The target was Fur-regulated basic protein A from Sediminibacillus, possibly represented here by just one domain. The binding site lay on two helical stretches, one rich in basic and polar side chains, the other mixing small, hydrophobic and basic ones. The binder was a nanobody of 123 residues, numbered sequentially along the chain rather than by an antibody scheme.

Target sequence: MNVISVNEQKRNQKAAENRRKMESALYKMGHFHAADGTPMERLSISDLTVEYASESCRTIKVKQVQTGVL

Starting nanobody: QVQLVESGGGLVQAGGSLRLSCAASGFTFDIFLEGWYRQAPGKEREFVAAINVGDGGTYYADSVKGRFTISRDNAKNTVYLQMNSLKPEDTAVYYCAVYYDLSGSGSDPEVYWGQGTQVTVSS

A model of the two together, with the target as the first chain:
Amino acid sequence: MNVISVNEQKRNQKAAENRRKMESALYKMGHFHAADGTPMERLSISDLTVEYASESCRTIKVKQVQTGVL
Amino acid sequence: QVQLVESGGGLVQAGGSLRLSCAASGFTFDIFLEGWYRQAPGKEREFVAAINVGDGGTYYADSVKGRFTISRDNAKNTVYLQMNSLKPEDTAVYYCAVYYDLSGSGSDPEVYWGQGTQVTVSS
Repeated sequence: MNVISVNEQKRNQKAAENRRKMESALYKMGHFHAADGTPMERLSISDLTVEYASESCRTIKVKQVQTGVL
Repeated sequence: QVQLVESGGGLVQAGGSLRLSCAASGFTFDIFLEGWYRQAPGKEREFVAAINVGDGGTYYADSVKGRFTISRDNAKNTVYLQMNSLKPEDTAVYYCAVYYDLSGSGSDPEVYWGQGTQVTVSS
């Protein structure tokens, strides 16, 4: 009953990798706590993803796509 | 060339619905998240919704939870935002956004935005 499927194992590994990446990016942006004071490492993956998307939008201002870039 | 083309905006009465689309093309690297942000006059940009391209997980700002639904057609590289029960405070320019994979050491986050599509909700 405790056998983890190959698909479940892959999901767990991807989720951990996604968390690590988001935390690292948030720390580089200088954001260590949510508005309520909760540290990034204690947020649910859902709340962390929202924090990451929100702070990335606020922080990154120069990459708006123009016609014919690169 | 990298392109993001938003469509589906317009004028709608409060309580109505709109469906936004964003077609992405020209990206030669892995995308982490695709999503939507909005900006109303005199306000800062606000996260609305995102979808994780790899696992399909969806994420919403509290202000739109239960009313908006994000989805993605992987074959068309197109993201949709279904907006229901619209309110005047949803009035804004809505931007499609693409987040690059952050797998490299020391990489800064990169977000690419389209030109935006206007959504106006009248009372």

All structures and binding effects described here were inferred by computation, and none was observed in an experiment. Each round mutated the best design so far, called the working design, and was compared with it.

## Round 1: N52V, Y59R, Y99K and D101G

The first variant combined N52V and Y59R in CDR2 with Y99K and D101G in CDR3. It was inferior by the score and was discarded. No reliable pose emerged, so only the original contacts could be read. Binder Y59 had rested on target S46 and T49, binder Y99 on target Y52, A53 and S56, and binder D101 had formed a salt bridge with target K21. Binder N52 had only grazed target N18. Trading aromatic rings for positive charges may have suited this basic target poorly.

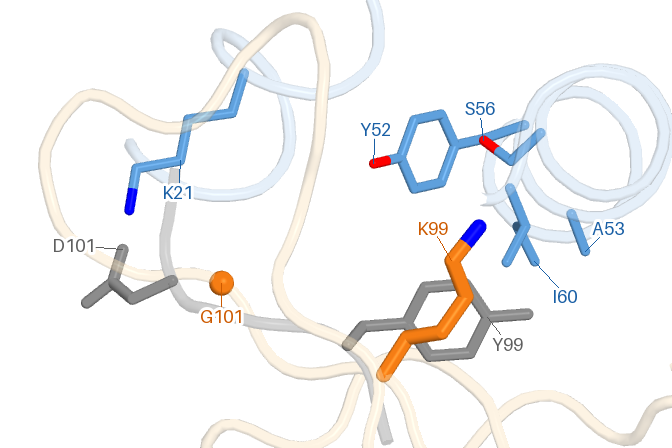
Y99K and D101G near target K21, Y52, A53 and S56, with old side chains in gray, new ones in orange and target residues in blue. The close-ups each come from a single predicted structure, whose polar contacts are dashed; the description keeps to bonds found in a majority of the models.

## Round 2: I31T and D108Y

With I31T in CDR1 and D108Y in CDR3, predicted binding was essentially unchanged. Neither residue at binder position 31 held a steady contact. Binder Y108 reached target A25, K28 and I60, where the aspartate had made no lasting contact, but the extra packing brought no evident benefit. Neither mutation was kept.

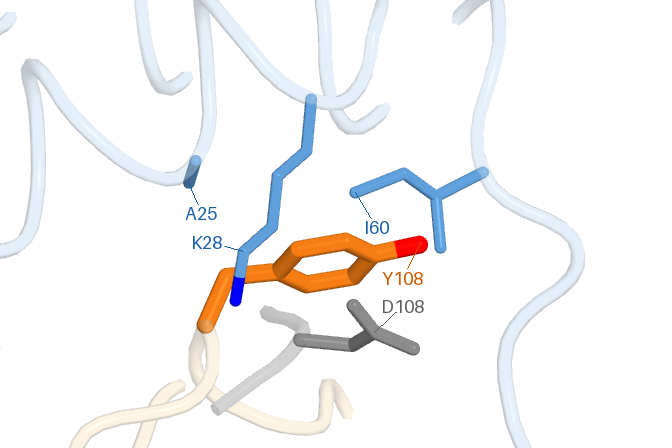
D108Y beside target A25, K28 and I60, with the old binder laid onto the new pose.

## Round 3: D108Y

Tested alone, D108Y was about level by the score. The ring lay against target K28, whose long hydrocarbon stem offers a surface for aromatic packing. The tyrosine was tolerated, but the starting nanobody remained the working design.

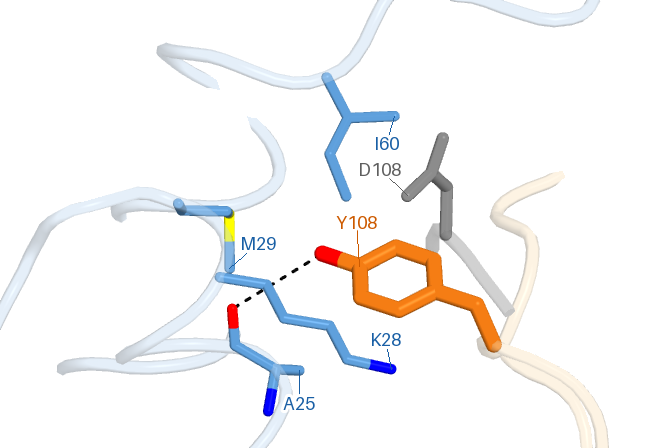
D108Y near target A25, K28, M29 and I60.

## Round 4: F32L and Y99H

Pairing F32L in CDR1 with Y99H in CDR3 improved predicted binding, and both were carried forward. Binder F32 had packed against target N18, M22 and Y52, whereas the leucine lay against target K21. Binder H99 gave up the tyrosine's contacts with target A53 and S56, but both packed against and hydrogen-bonded to target Y52.

The pose shifted, adding a hydrogen bond from binder N52 to target T49 and breaking a backbone bond between binder W113 and target V65. The smaller side chains may have let the loops settle more favorably, although their separate contributions were unknown.

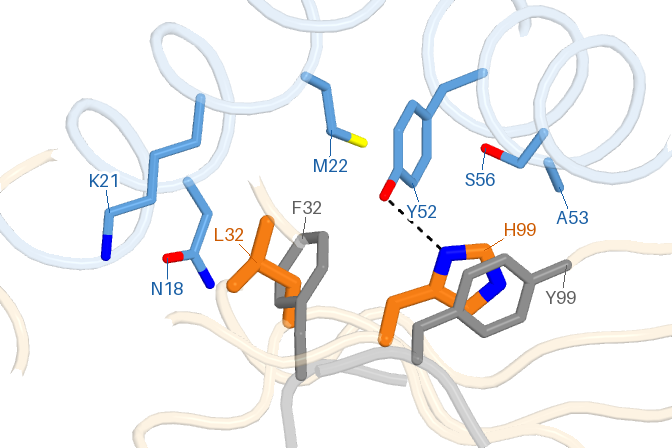
F32L and Y99H among target N18, K21, M22 and Y52.

## Round 5: D108Y

On the new working design, D108Y left predicted binding much as it was and was not retained. Where the aspartate had brushed target K28, the tyrosine packed against target K28 and M29. The pose moved, however, and binder E110 lost its salt bridge to target K63, which may have offset the gain.

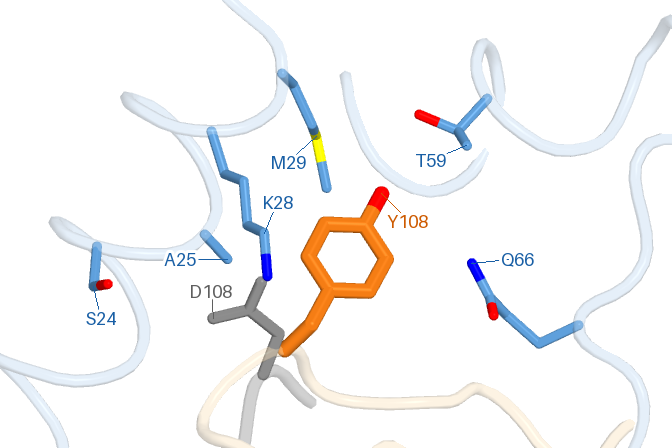
D108Y near target A25, K28 and M29.

## Round 6: D55Y, Y59R, E110Q and Y112W

D55Y and Y59R in CDR2, with E110Q and Y112W in CDR3, gave a variant that was inferior by the score and was dropped. Binder Y55 packed against target A15 and I45, and W112 spread from target V65 onto K63 and Q64. Binder R59 formed a salt bridge with target D47 but left target T49, which also lost its hydrogen bond to binder N52. Neutral binder Q110 could not keep the salt bridge to target K63. These losses plausibly outweighed the new contacts.

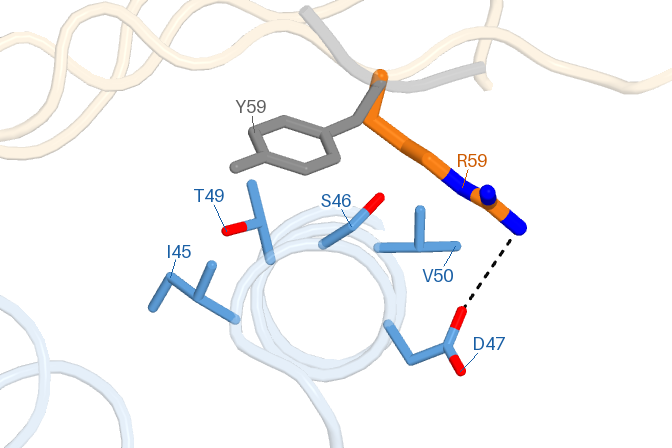
Y59R beside target S46, D47, T49 and V50.

## Round 7: L32F, N52D, H99F and D101T

The mutations L32F, N52D, H99F and D101T, spread over all three CDRs, reduced predicted binding and were rejected. The complex could not be modelled with confidence. The replaced residues had supplied packing and a salt bridge at target K21 and hydrogen bonds to target T49 and Y52. Phenylalanine cannot reproduce histidine's side-chain hydrogen bond, but no single cause could be identified.

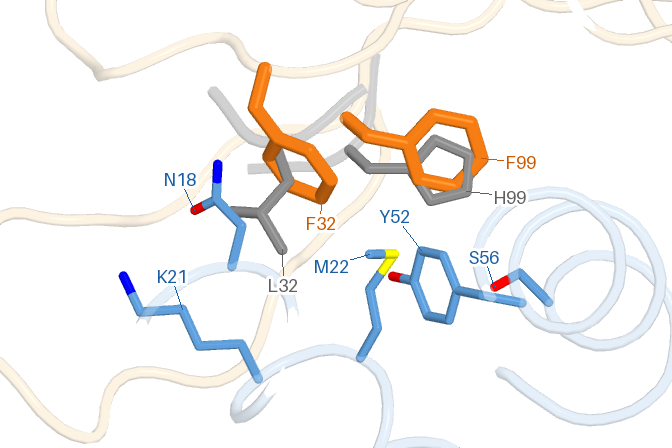
L32F and H99F near target N18, K21, M22 and Y52.

## Round 8: V111I

The CDR3 mutation V111I was superior by the score and joined the working design. The valine had scarcely reached target S56 and K63, while the isoleucine packed against target S56 and I60. One extra carbon probably filled the gap while preserving valine's branching next to the backbone.

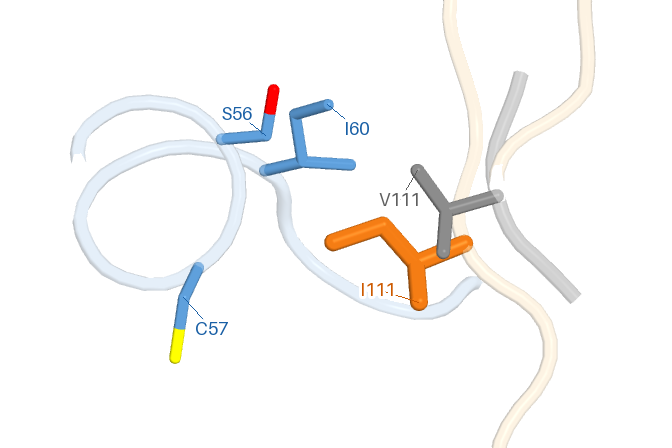
V111I against target S56, C57 and I60.

## Round 9: L32I and G54N

Combining L32I in CDR1 with G54N in CDR2 greatly reduced predicted binding, and neither was kept. In the working design, the backbone of binder L32 hydrogen-bonded to target N18 and its side chain lay on target K21; isoleucine hardly met either. Binder G54 had made a backbone hydrogen bond with target A15, whereas asparagine rested on target K14. The pose shifted, and binder N52 lost its bond to target T49. Earlier branching at position 32, or a side chain in place of glycine, may have hindered close approach to the helix.

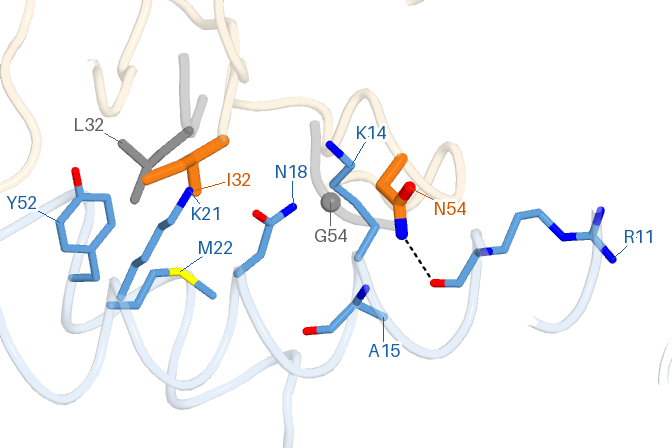
L32I and G54N near target K14, A15, N18 and K21.

## Round 10: L32F, N52D, G54R and Y59F

A variant carrying L32F, N52D, G54R and Y59F was far inferior by the score and was set aside. In a shifted pose, binder F32 packed against target N18 and Y52, while F59 retained the tyrosine's contacts. Binder positions 32, 52 and 54 lost their hydrogen bonds to target N18, T49 and A15, respectively. Binder R54 lay against target K14, a potentially unfavorable meeting of positive charges.

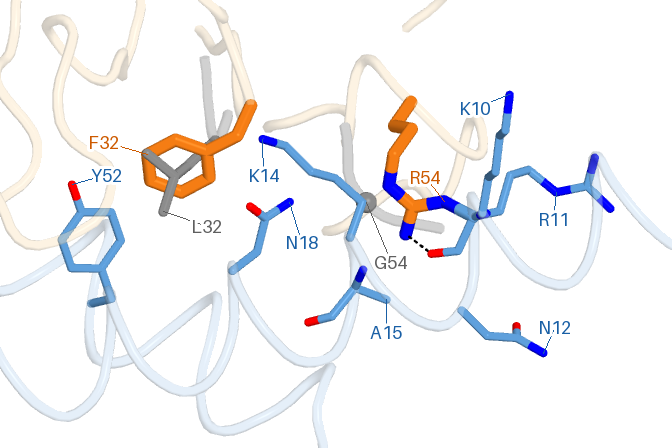
G54R and L32F near target K14, A15, N18 and Y52, with the old binder laid onto the new pose.

## Round 11: N52D

N52D alone sharply reduced predicted binding, so the asparagine stayed. The aspartate hydrogen-bonded to target N18 instead of T49, and binder G54 lost its backbone bond with target A15. A salt bridge gained between binder D101 and target K21 did not compensate. Asparagine can donate and accept hydrogen bonds, whereas charged aspartate only accepts them, so the swap may have disturbed CDR2 in this particular sequence.

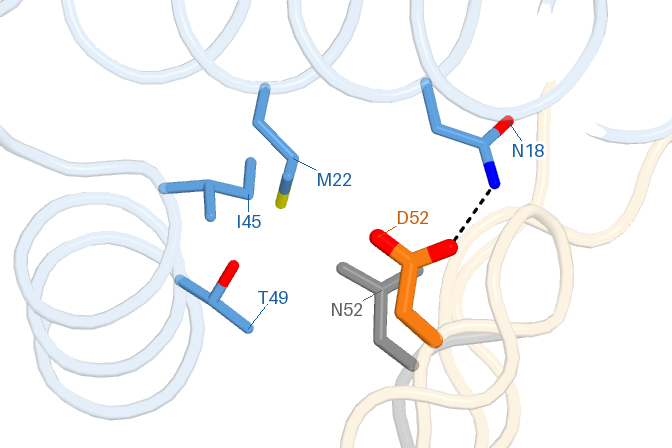
N52D among target N18, M22, I45 and T49.

## Round 12: I111S

I111S was inferior by the score and was not adopted. The serine still touched target I60 but no longer packed against target S56. Nearby, the backbone hydrogen bonds from binder G106 and S107 to target A25 and K28 disappeared. A small polar side chain probably supported CDR3 less well.

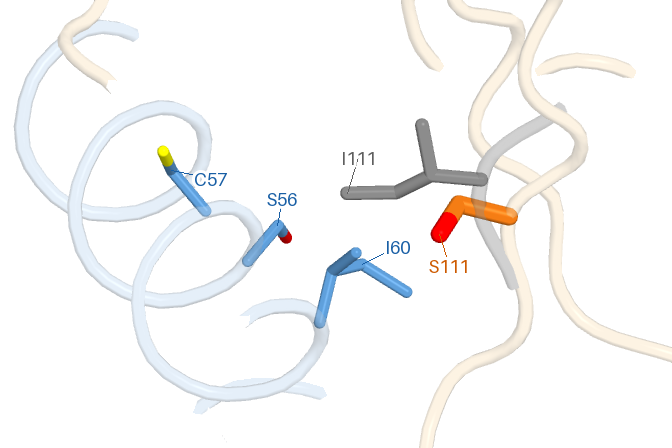
I111S beside target S56, C57 and I60.

## Round 13: I111L

With I111L, predicted binding was reduced, and isoleucine was retained. The leucine left target S56 and I60 to pack against target V62 and form a backbone hydrogen bond with target K63. Because leucine and isoleucine are isomers, the result suggested that shape mattered here as well as hydrophobicity.

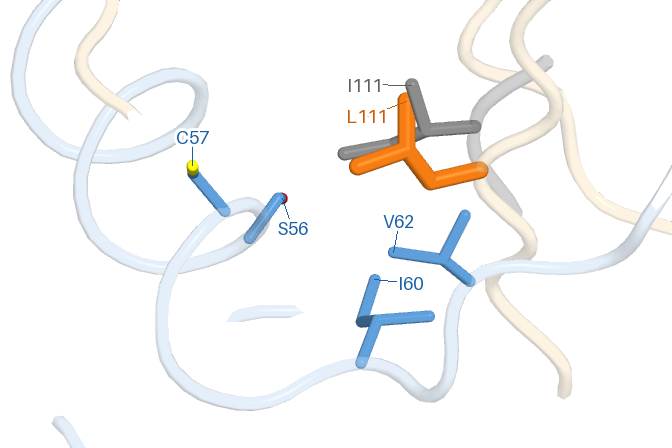
I111L near target S56, I60 and V62.

## Round 14: V53E

The CDR2 mutation V53E made little difference to the score and was not carried forward. Like valine, glutamate only skimmed target K14 and N18, so the nearby lysine provided no salt bridge. Elsewhere, CDR3 exchanged backbone hydrogen bonds to target A25 and K28 for salt bridges to target K21 and K28.

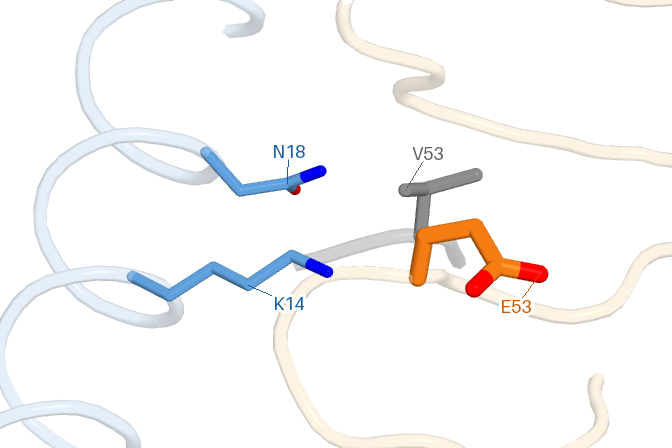
V53E near target K14 and N18.

## Round 15: L32F and N52D

Together, L32F and N52D were far inferior by the score and were discarded. The pose shifted, with binder F32 packing against target N18 and Y52 and binder D52 hardly reaching target N18. The hydrogen bonds from binder positions 32, 52 and 54 were lost, as was a salt bridge between binder D30 and target K21. Since N52D alone had cost heavily, the phenylalanine's share was unclear.

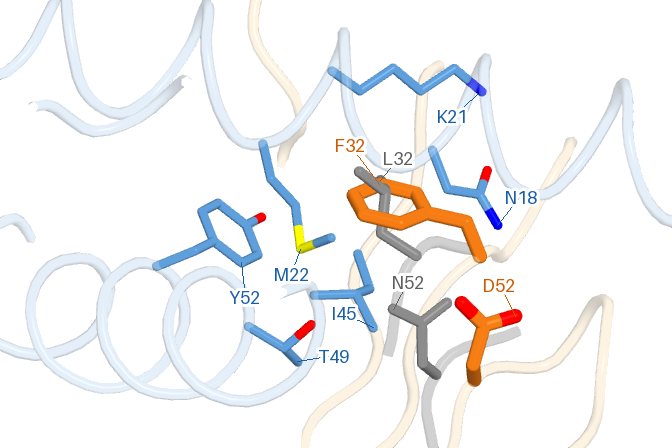
L32F and N52D among target N18, K21, T49 and Y52.

## Round 16: N52D, V53T, D101T and D108Y

N52D and V53T in CDR2, with D101T and D108Y in CDR3, improved predicted binding, and all four were kept. Binder D52 again left target T49 for N18, but now the hydroxyl of T53 also hydrogen-bonded to that target residue, which valine's side chain could not do. Binder T101 packed against and hydrogen-bonded to target K21, where D101 had held no steady contact, and Y108 covered target A25 and K28. Binder D30 and the I31 backbone engaged target K14, while G54 lost its bond to target A15.

N52D alone had been costly and D108Y neutral, so the new polar contacts may have worked cooperatively. Neither threonine was tested separately.

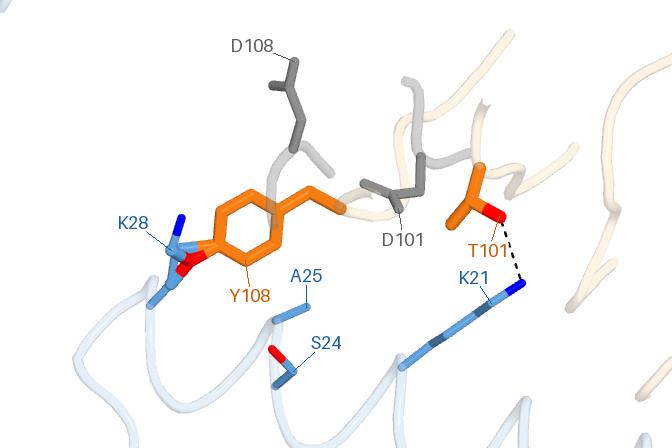
D108Y and D101T near target K21, S24, A25 and K28.

## The final design

The round 16 variant was the best overall, carrying F32L, N52D, V53T, Y99H, D101T, D108Y and V111I. It was far superior to the start by the score, although its predicted interface was only moderately confident.

Final nanobody: QVQLVESGGGLVQAGGSLRLSCAASGFTFDILLEGWYRQAPGKEREFVAAIDTGDGGTYYADSVKGRFTISRDNAKNTVYLQMNSLKPEDTAVYYCAVHYTLSGSGSYPEIYWGQGTQVTVSS

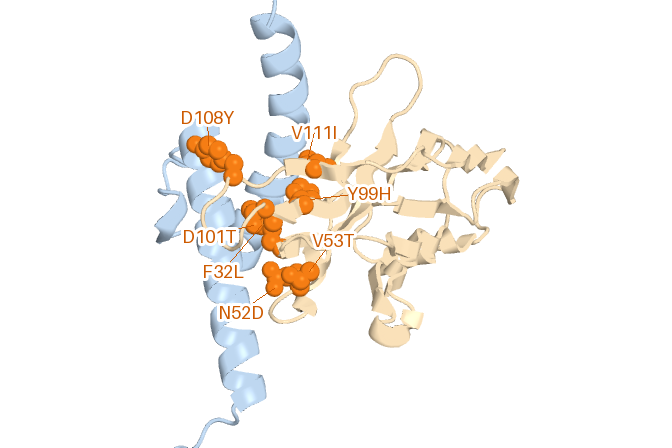
The whole final complex, with the target pale blue, the binder pale orange and side chains that differ from the start as orange spheres.

Along the first helical stretch, the predictions favored compact polar partners: binder D30 for target K14 and K21, D52 and T53 for target N18, and T101 for target K21. Binder L32 added packing and a backbone hydrogen bond at target N18.

Along the second stretch, they favored hydrophobic and aromatic packing. Binder L33, H99 and P109 surrounded target Y52, with histidine also supplying a hydrogen bond, and binder Y59 covered target I45, S46 and T49. Framework Y37, R45, F47 and W113 lay along target V50, A53, C57 and I60. The clearest individual preference was at binder position 111, beside target S56, where isoleucine outperformed valine, serine and leucine.

The predictions disfavored aspartate at binder position 52 without its accompanying mutations. Variants that replaced binder L32 or G54, or introduced R59, also fared worse, though always with other changes present. Added contacts alone, as with binder Y108, were not enough to improve predicted binding.